The binder covers a mostly helical surface of the target, a DUF3791 domain-containing protein from Bacteroidales. That surface runs from the amino-terminal loop across a patch of leucines and phenylalanines bordered by charged side chains. The binder is a 92-residue minibinder with three helices.

Target sequence: MCKLTKIERFQLFCLESFKNAADIKASAAFQLFKQTAVFDYLANGYEVLHTQGKNFIIADIKDYILQRK

Starting binder: GPPLTLREQAERAAEEGFEEFERENQGTMTPEELEQARRRFAFFVAAQGMTNAQKFVYADVRFQADDADDPAERARLIAEAERLLDEYAAQN

Structure prediction before any mutation:
């Protein structure tokens, strides 16, 4: 059992995509996701979110983070 | 040759698991983005079995190491990450 689950793979996709869209370091994006509980948000919303386009998902994450600051 | 260490086994397993990630995302991630994700995929594979709190501590150290400009600082952070893995392994 040495593979990431589908949710974990989605969480990584979101982290990398957000990091690049926001043009910040990976360590900064990771800290932001941890601090604002984005990883849990992505896990809880997986069934709906993973079907959406990359740009929609990034915008949704930005909105979620703004509500948690 | 000698048997693989736990770390080498995790890295080899990460390569197999990453093929699925790459297949899922090559239409939406650039080759550069995928290469960066490959390293980070391996971080999370190595931490499998840890509690979420342990995973976050481990991943945080690995992400800092990945972003470090100073080779000595990067080496120190990698050594800390390996210590965390050894501590987890010793408890199982």
């Amino acid at each position: 059992m040495c593979k990431l689950t589908k949710i974990e793979r989605f969480q990584l996709f979101c982290l990398e995509s957000f990091k690049n869209a926001a043009d910040i370091k990976a360590s900064a994006a990771f800290q932001l996701f941890k601090q604002t509980a984005v990883f849990d948000y992505l896990a809880n919303g997986y069934e709906v979110l993973h079907t959406q386009g990359k740009n929609f998902i990034i915008a949704d994450i930005k909105d979620y983070i703004l509500q948690r600051k | 040759g000698p048997p693989l260490t736990l770390r080498e086994q995790a890295e080899r397993a990460a390569e197999e698991g990453f093929e699925e990630f790459e297949r899922e995302n090559q239409g939406t991630m650039t080759p550069e983005e995928l290469e960066q994700a490959r390293r980070r995929f391996a971080f999370f594979v190595a931490a499998q079995g840890m509690t979420n709190a342990q995973k976050f501590v481990y991943a945080d150290v690995r992400f800092q190491a990945d972003d470090a400009d100073d080779p000595a600082e990067r080496a120190r952070l990698i050594a800390e990450a390996e210590r965390l893995l050894d501590e987890y392994a010793a408890q199982n």

All structures and binding changes here are computed predictions, not experimental observations. Each round edits the incumbent, the best design so far, and is judged against it. Residues belong to the binder unless marked as the target's.

## Round 1

Q: What does F21P/D67E do to binding?

A: It sharply weakens predicted binding, and no reliable complex emerges. In the incumbent, Phe21 lies against target Arg9, Leu12 and Phe13, while Asp67 hydrogen-bonds to target Ser27. Proline may disrupt helix 1, and the longer glutamate may overshoot the serine, but their effects cannot be separated.

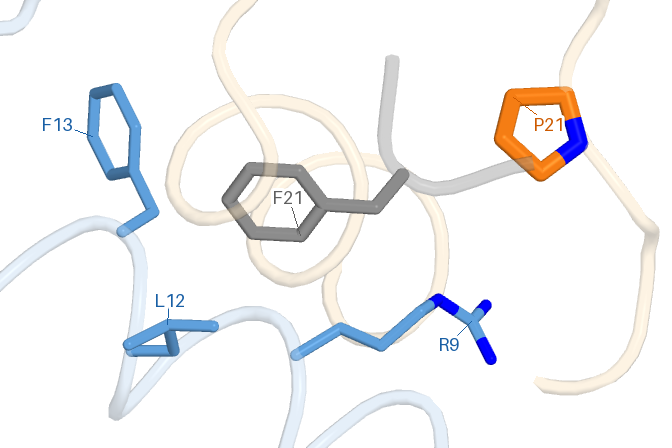
F21P overlaid on the incumbent's pose near target Arg9, Leu12 and Phe13, with the old side chain gray, the new one orange and target residues blue. Here and below, any dashes link polar atoms that lie close in one sampled model; the text goes by what most predictions agree on, which may be fewer bonds.

## Round 2

Q: Does A13F/Q36E/F56M/D67T improve recognition of the target?

A: No, predicted recognition is far worse, with no trustworthy placement. In the incumbent, Ala13 touches target Cys2, Gln36 hydrogen-bonds to target Lys19, and Phe56 meets target Phe30, Lys34 and Phe39. Losing that ring or Asp67's hydrogen bonds could contribute, as could crowding at position 13.

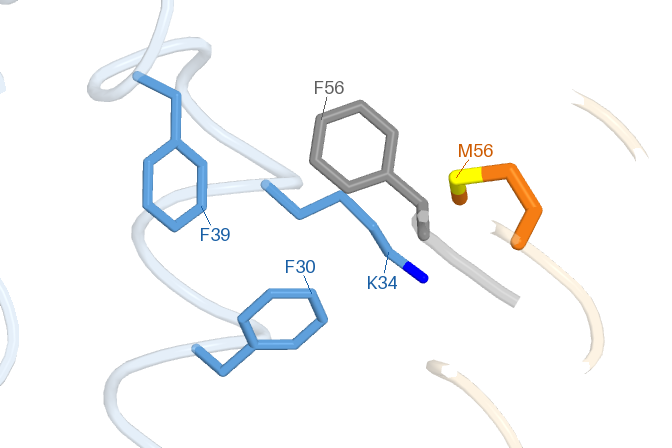
F56M overlaid on the incumbent's pose near target Phe30, Lys34 and Phe39.

## Round 3

Q: Is E20K worth making?

A: Probably not; binding is predicted to fall. Glu20 in helix 1 forms salt bridges with target Lys3 and Arg9, whereas Lys20 finds no lasting partner. Nearby Glu24 also loses its bridge to that arginine. The likely cause is a positive charge facing an already positive patch.

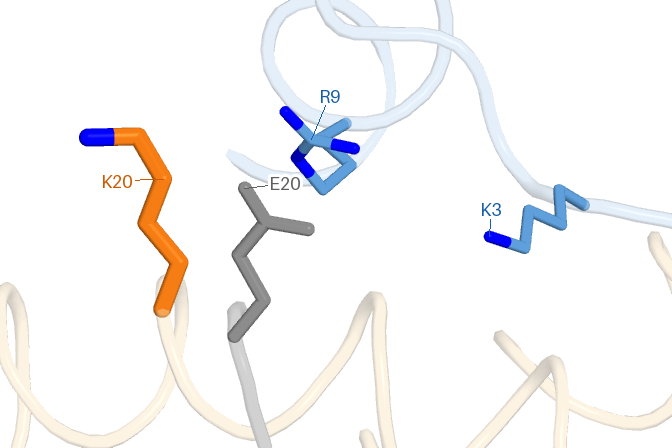
E20K beside target Lys3 and Arg9.

## Round 4

Q: What happens to binding in the F63K variant?

A: It is predicted to drop steeply, leaving no credible pose. Phe63 in helix 3 nestles among target Leu15, Ala26, Ser27 and Phe30. Lysine would put a charge into this largely nonpolar site without filling it as a ring does, so Phe63 looks like an anchor.

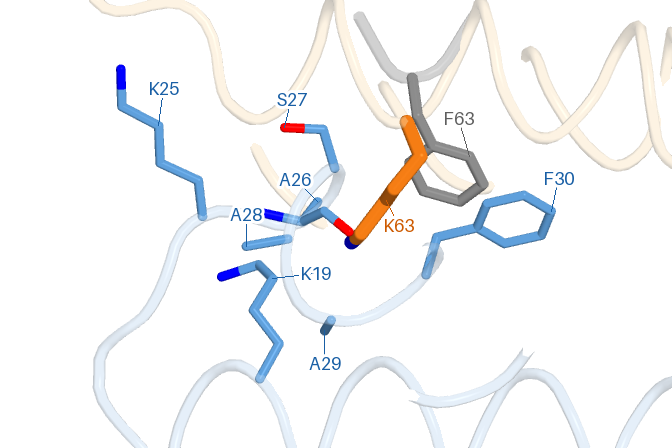
F63K overlaid on the incumbent's pose near target Ala26, Ser27 and Phe30.

## Round 5

Q: Does the N25Y/K55W variant bind less well than the incumbent?

A: No, it is predicted to bind better, and both edits carry forward. Tyr25 keeps the asparagine's contact with target Phe13 and also reaches target Arg9. In helix 3, Trp55 trades the lysine's salt bridge with target Glu8 for packing against target Phe30 and Phe39. Broader aromatic cover plausibly helps, though neither edit is tested alone.

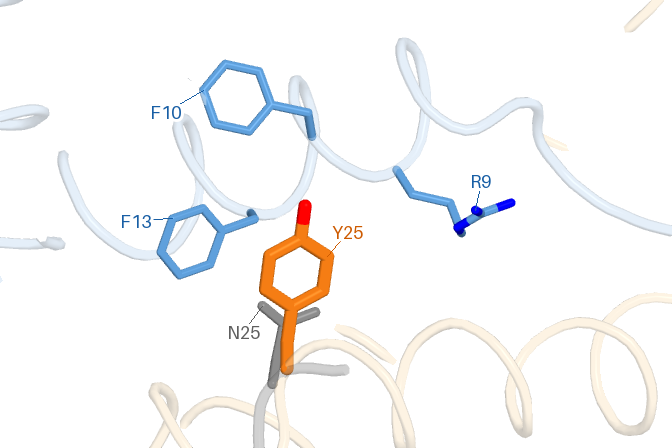
N25Y beside target Arg9, Phe10 and Phe13.

## Round 6

Q: What does A37L/F56L do to binding?

A: It weakens binding in the model. Leu37 in helix 2 adds target Leu12 to the alanine's contact with target Glu16, but Phe21 loses that same leucine. Leu56 retains target Lys34 and picks up target Phe30 while letting go of target Phe39. The aliphatic replacement may span this aromatic patch less well, or Leu37 may crowd its neighbors.

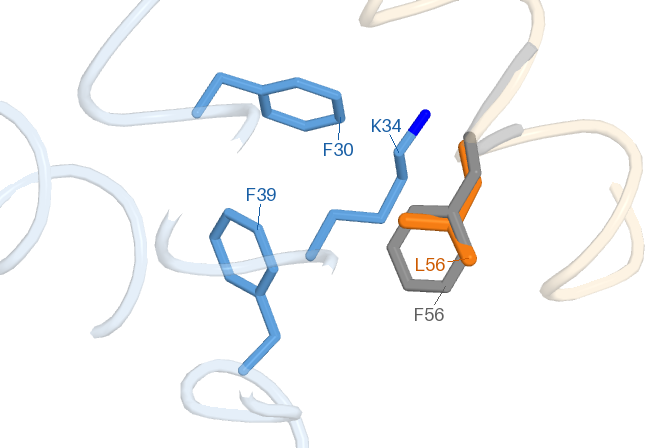
F56L beside target Phe30, Lys34 and Phe39.

## Round 7

Q: Does A59F improve recognition of the target?

A: Yes, predicted recognition improves, and this becomes the incumbent. Both alanine and phenylalanine at this helix 3 position touch target Phe30, but the ring presumably covers more of it. The neighbors adjust: Phe56 regains contact with target Phe30, while Trp55 and Asp60 lose theirs.

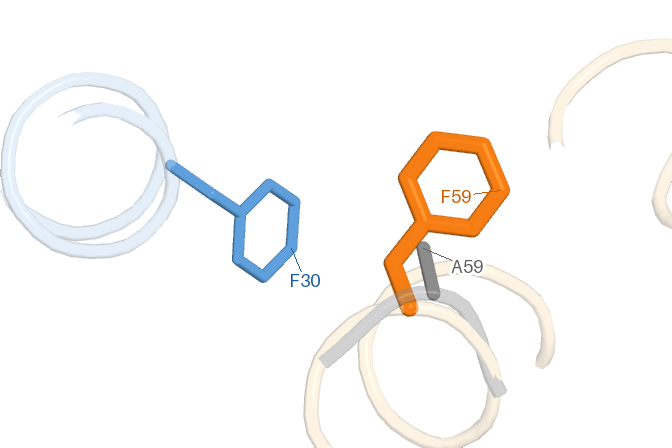
A59F beside target Phe30.

## Round 8

Q: Is F21W/A37F/D60H/F63W worth making?

A: Probably not; predicted binding falls a long way, and the placement becomes uncertain. In the incumbent, Asp60 hydrogen-bonds to target Gln31 and pairs with target Lys34, a salt bridge histidine cannot reproduce. The other edits enlarge side chains already touching the target, including Phe63. Overcrowding is plausible, but no single edit can be blamed.

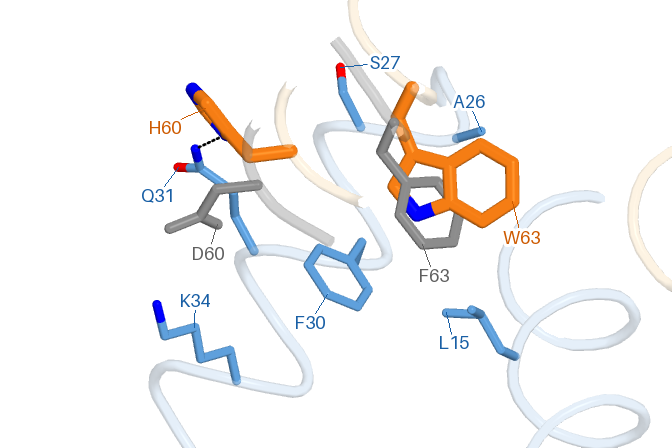
F63W and D60H near target Leu15, Ala26, Ser27, Phe30, Gln31 and Lys34.

## Round 9

Q: What happens to binding in the E24M/F59Y variant?

A: It is expected to go down considerably. Glu24 forms a salt bridge with target Arg9, which the uncharged Met24 only grazes. Tyr59 still rests on target Phe30. The lost charge pair is the visible change, although accommodating the tyrosine's hydroxyl could also carry a cost.

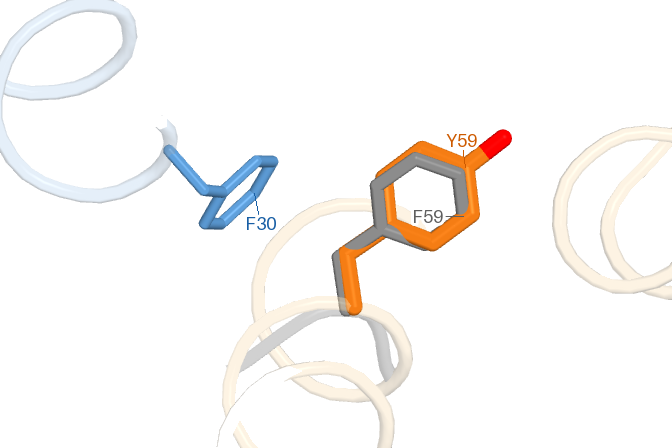
F59Y beside target Phe30.

## Round 10

Q: Does the F21T/F41L/F56Y/F59L variant bind less well than the incumbent?

A: No, its predicted binding is stronger, and all four edits are kept. Thr21 gives up the phenylalanine's packing and merely brushes target Arg9. Leu41 keeps target Leu4 and Leu12, Tyr56 keeps target Phe30, Lys34 and Phe39, and Leu59 stays on target Phe30. Meanwhile Leu6, Ala10 and Ala13 in helix 1 gain contact with target Met1. Trimming several rings may let the binder settle differently, but the credit belongs to the set.

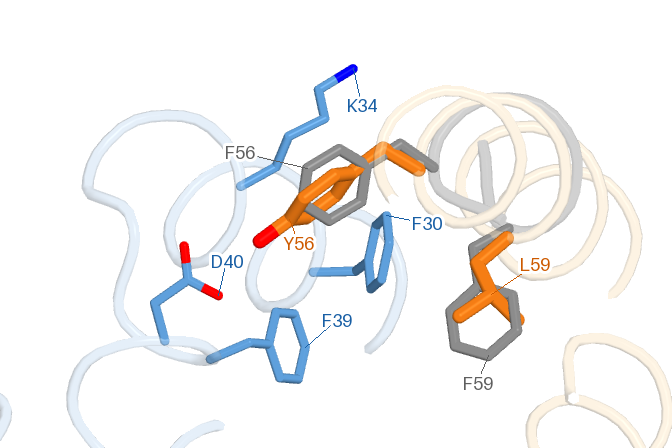
F56Y and F59L near target Phe30, Lys34, Phe39 and Asp40.

## Round 11

Q: What does D67S do to binding?

A: Nothing notable; predicted binding holds steady, and the incumbent keeps Asp67. Like aspartate, serine touches target Lys25 and hydrogen-bonds to the side chain and backbone of target Ser27. Asp69 also picks up a salt bridge with that lysine. A short hydrogen-bonding group seems sufficient at position 67.

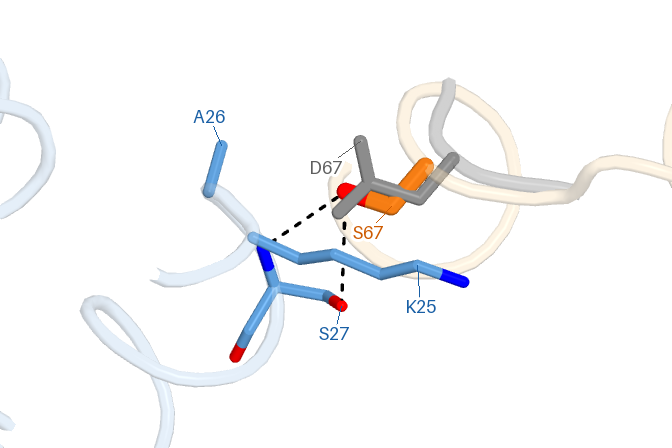
D67S beside target Lys25, Ala26 and Ser27.

## Round 12

Q: Does L59F improve recognition of the target?

A: No, computed recognition worsens greatly. Phe59 touches target Phe30 just as leucine does, yet Leu6 and Ala10 lose target Met1, and Arg40 loses target Ala26. The ring that improved on alanine in round 7 may be too bulky in this setting, now beside Tyr56, and may shift the whole binder.

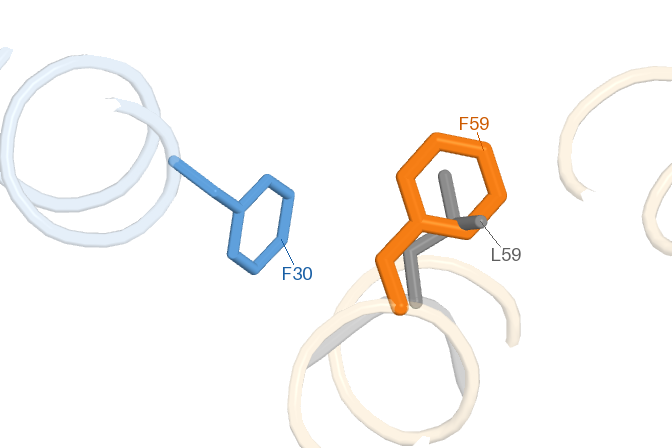
L59F beside target Phe30.

## Round 13

Q: Is L6I/Q9Y/E24L/Y56F worth making?

A: Probably not; a large loss of binding is predicted. Ile6 slips off target Met1, and Tyr9, like the glutamine before it, hardly engages the target. Leu24 lies against target Arg9 and Phe13 but cannot form the salt bridge. Phe56 keeps the tyrosine's partners. Glu33 also loses its bonds to target Asn20 and Lys54, so lost polar pairing may be part of the cost.

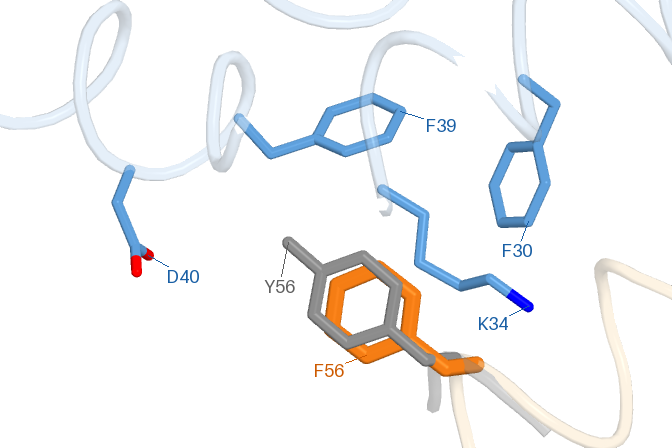
Y56F near target Phe30, Lys34, Phe39 and Asp40.

## Round 14

Q: What happens to binding in the E33R/F44K/V45L/Y56I variant?

A: It plunges in the prediction, and no dependable complex forms. Arg33 reverses a charge that pairs with target Lys54. Lys44 replaces a helix 2 ring surrounded by target Leu4, Leu12, Leu15 and Phe39. Either seems unfavorable, but Leu45 also adds bulk near target Met1 and Leu4, and Ile56 removes another ring.

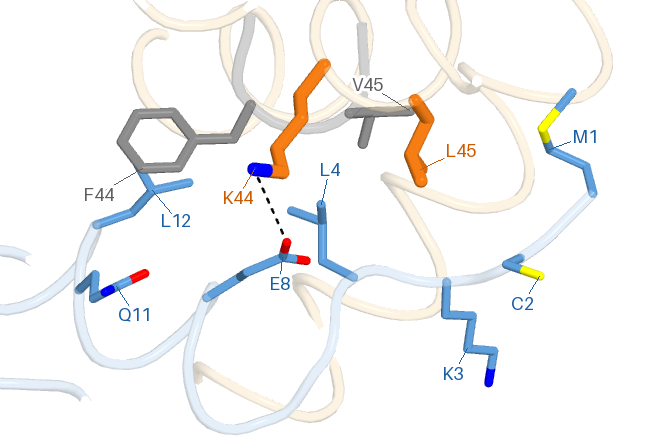
F44K and V45L near target Met1, Leu4, Glu8 and Leu12.

## Round 15

Q: Does the Q36S/L59F variant bind less well than the incumbent?

A: Yes, far less well by prediction. Gln36 only skims target Glu16 and Lys19, whereas Ser36 hydrogen-bonds to the glutamate. Phe59 remains on target Phe30, but Leu6, Ala10 and Ala13 all leave target Met1. L59F alone gives a similar result, so it is the likelier cause, and the new hydrogen bond does not offset it.

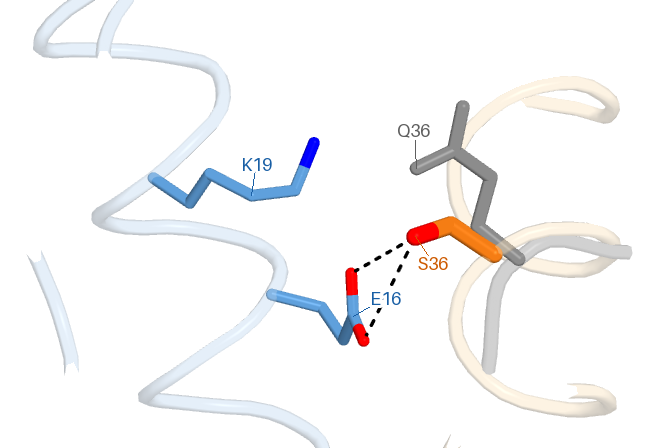
Q36S beside target Glu16 and Lys19.

## Round 16

Q: What does Y25D/R40L/F63M/D67E do to binding?

A: It severely weakens modelled binding, with no convincing placement. The edits remove the ring of Tyr25 from target Phe13, the charge of Arg40 from target Glu16, and the ring of Phe63 from its pocket. They also lengthen the side chain facing target Ser27. Any of these could contribute.

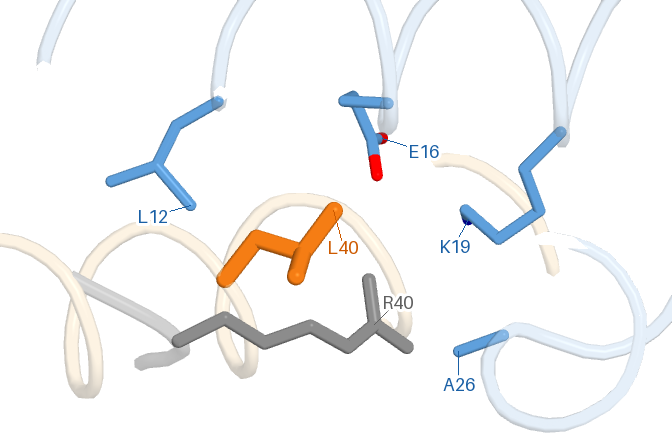
R40L near target Leu12, Glu16, Lys19 and Ala26.

## Round 17

Q: Does M29A/E33D/A37L/F44L improve recognition of the target?

A: No, recognition is predicted to be much poorer. Met29, in a loop, covers target Phe13 and Glu16, while alanine scarcely reaches the former. Asp33 keeps the hydrogen bond to target Asn20 but loses the bridge to target Lys54. Leu44 gains target Glu8 but releases target Leu15 and Phe39. The shorter side chains apparently give up more than Leu37 adds against target Leu12.

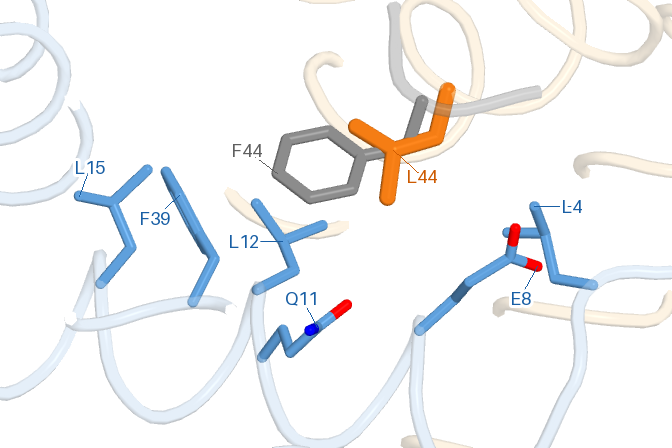
F44L near target Leu4, Glu8, Leu12, Leu15 and Phe39.

## Round 18

Q: Is R40A worth making?

A: Probably not; binding is expected to fall sharply. Arg40 in helix 2 stretches along target Glu16, Lys19 and Ala26, forming a salt bridge with the glutamate. Alanine makes only glancing contact, and Leu6 and Ala10 lose target Met1. Arginine's reach and charge pairing seem to outweigh any repulsion from target Lys19.

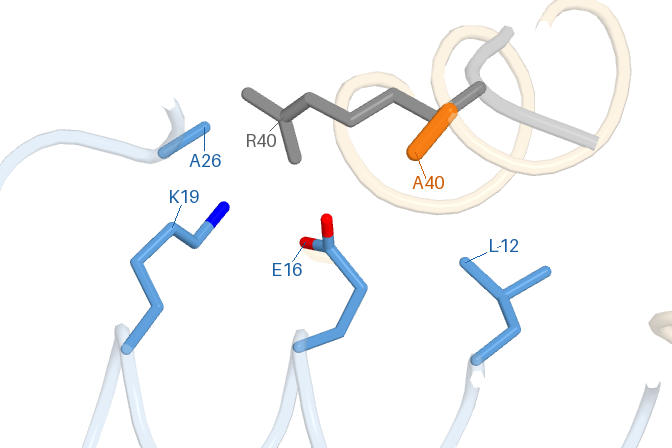
R40A near target Leu12, Glu16, Lys19 and Ala26.

## Round 19

Q: What happens to binding in the A10E/E24P/Y56M/F63L variant?

A: It is predicted to decline heavily, with no reliable pose. Glu10 puts a charge where alanine meets target Met1. Pro24 removes a salt bridge to target Arg9 and may bend helix 1. Met56 and Leu63 replace rings that lie against target Phe30. Their individual costs remain unresolved.

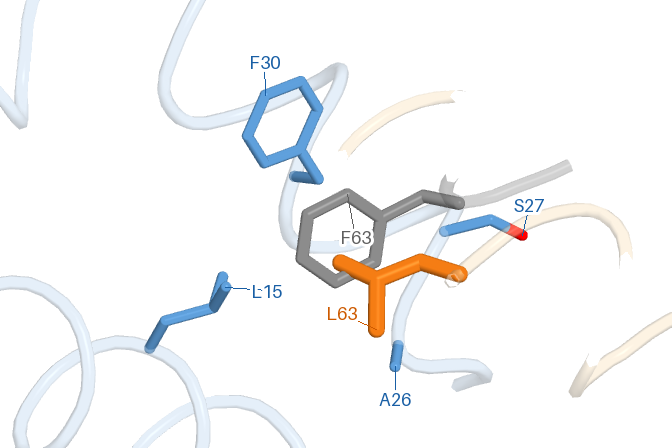
F63L near target Leu15, Ala26, Ser27 and Phe30.

## What the target wants

The best design is the round 10 variant, which differs from the start by F21T/N25Y/F41L/K55W/F56Y/A59L. It is predicted to bind far better than the starting binder, with a confidently modelled interface.

Final binder: GPPLTLREQAERAAEEGFEETEREYQGTMTPEELEQARRRLAFFVAAQGMTNAQWYVYLDVRFQADDADDPAERARLIAEAERLLDEYAAQN

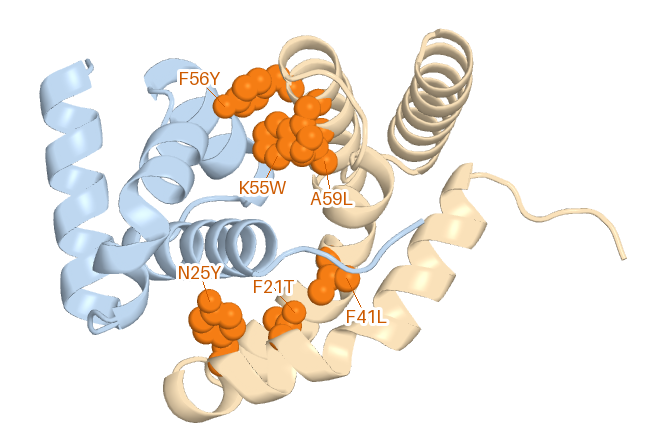
The final complex, with the target pale blue, the binder pale orange and side chains that differ from the start as orange spheres.

The predictions favor a well-fitted hydrophobic center. Phe63 fills the site formed by target Leu15, Ala26, Ser27 and Phe30, while Trp55, Tyr56 and Leu59 cover the region around target Phe30. In this final setting, position 59 does much better with leucine than phenylalanine. Leu41 and Phe44 meet target Leu4 and Leu12, Tyr25 and Met29 cover target Phe13, and helix 1 rests against target Met1.

Around that center, the predictions favor complementary charges: Glu20 and Glu24 for target Arg9, Arg40 for target Glu16, Glu33 for target Lys54, and Asp60 for target Lys34. Aspartate or serine at position 67 suits target Ser27. The clearest support comes from single edits at positions 20, 40, 59, 63 and 67; the rest depends on combined edits and modelled contacts.

The predictions argue against a positive charge at position 20, a lysine in place of Phe63, and shrinking Arg40 to alanine. Helix prolines and the loss of rings at 44 or 56 also look risky, though they appear only in combinations. Extra bulk needs checking in context, since a ring favored in one design can be disfavored once its neighbors change.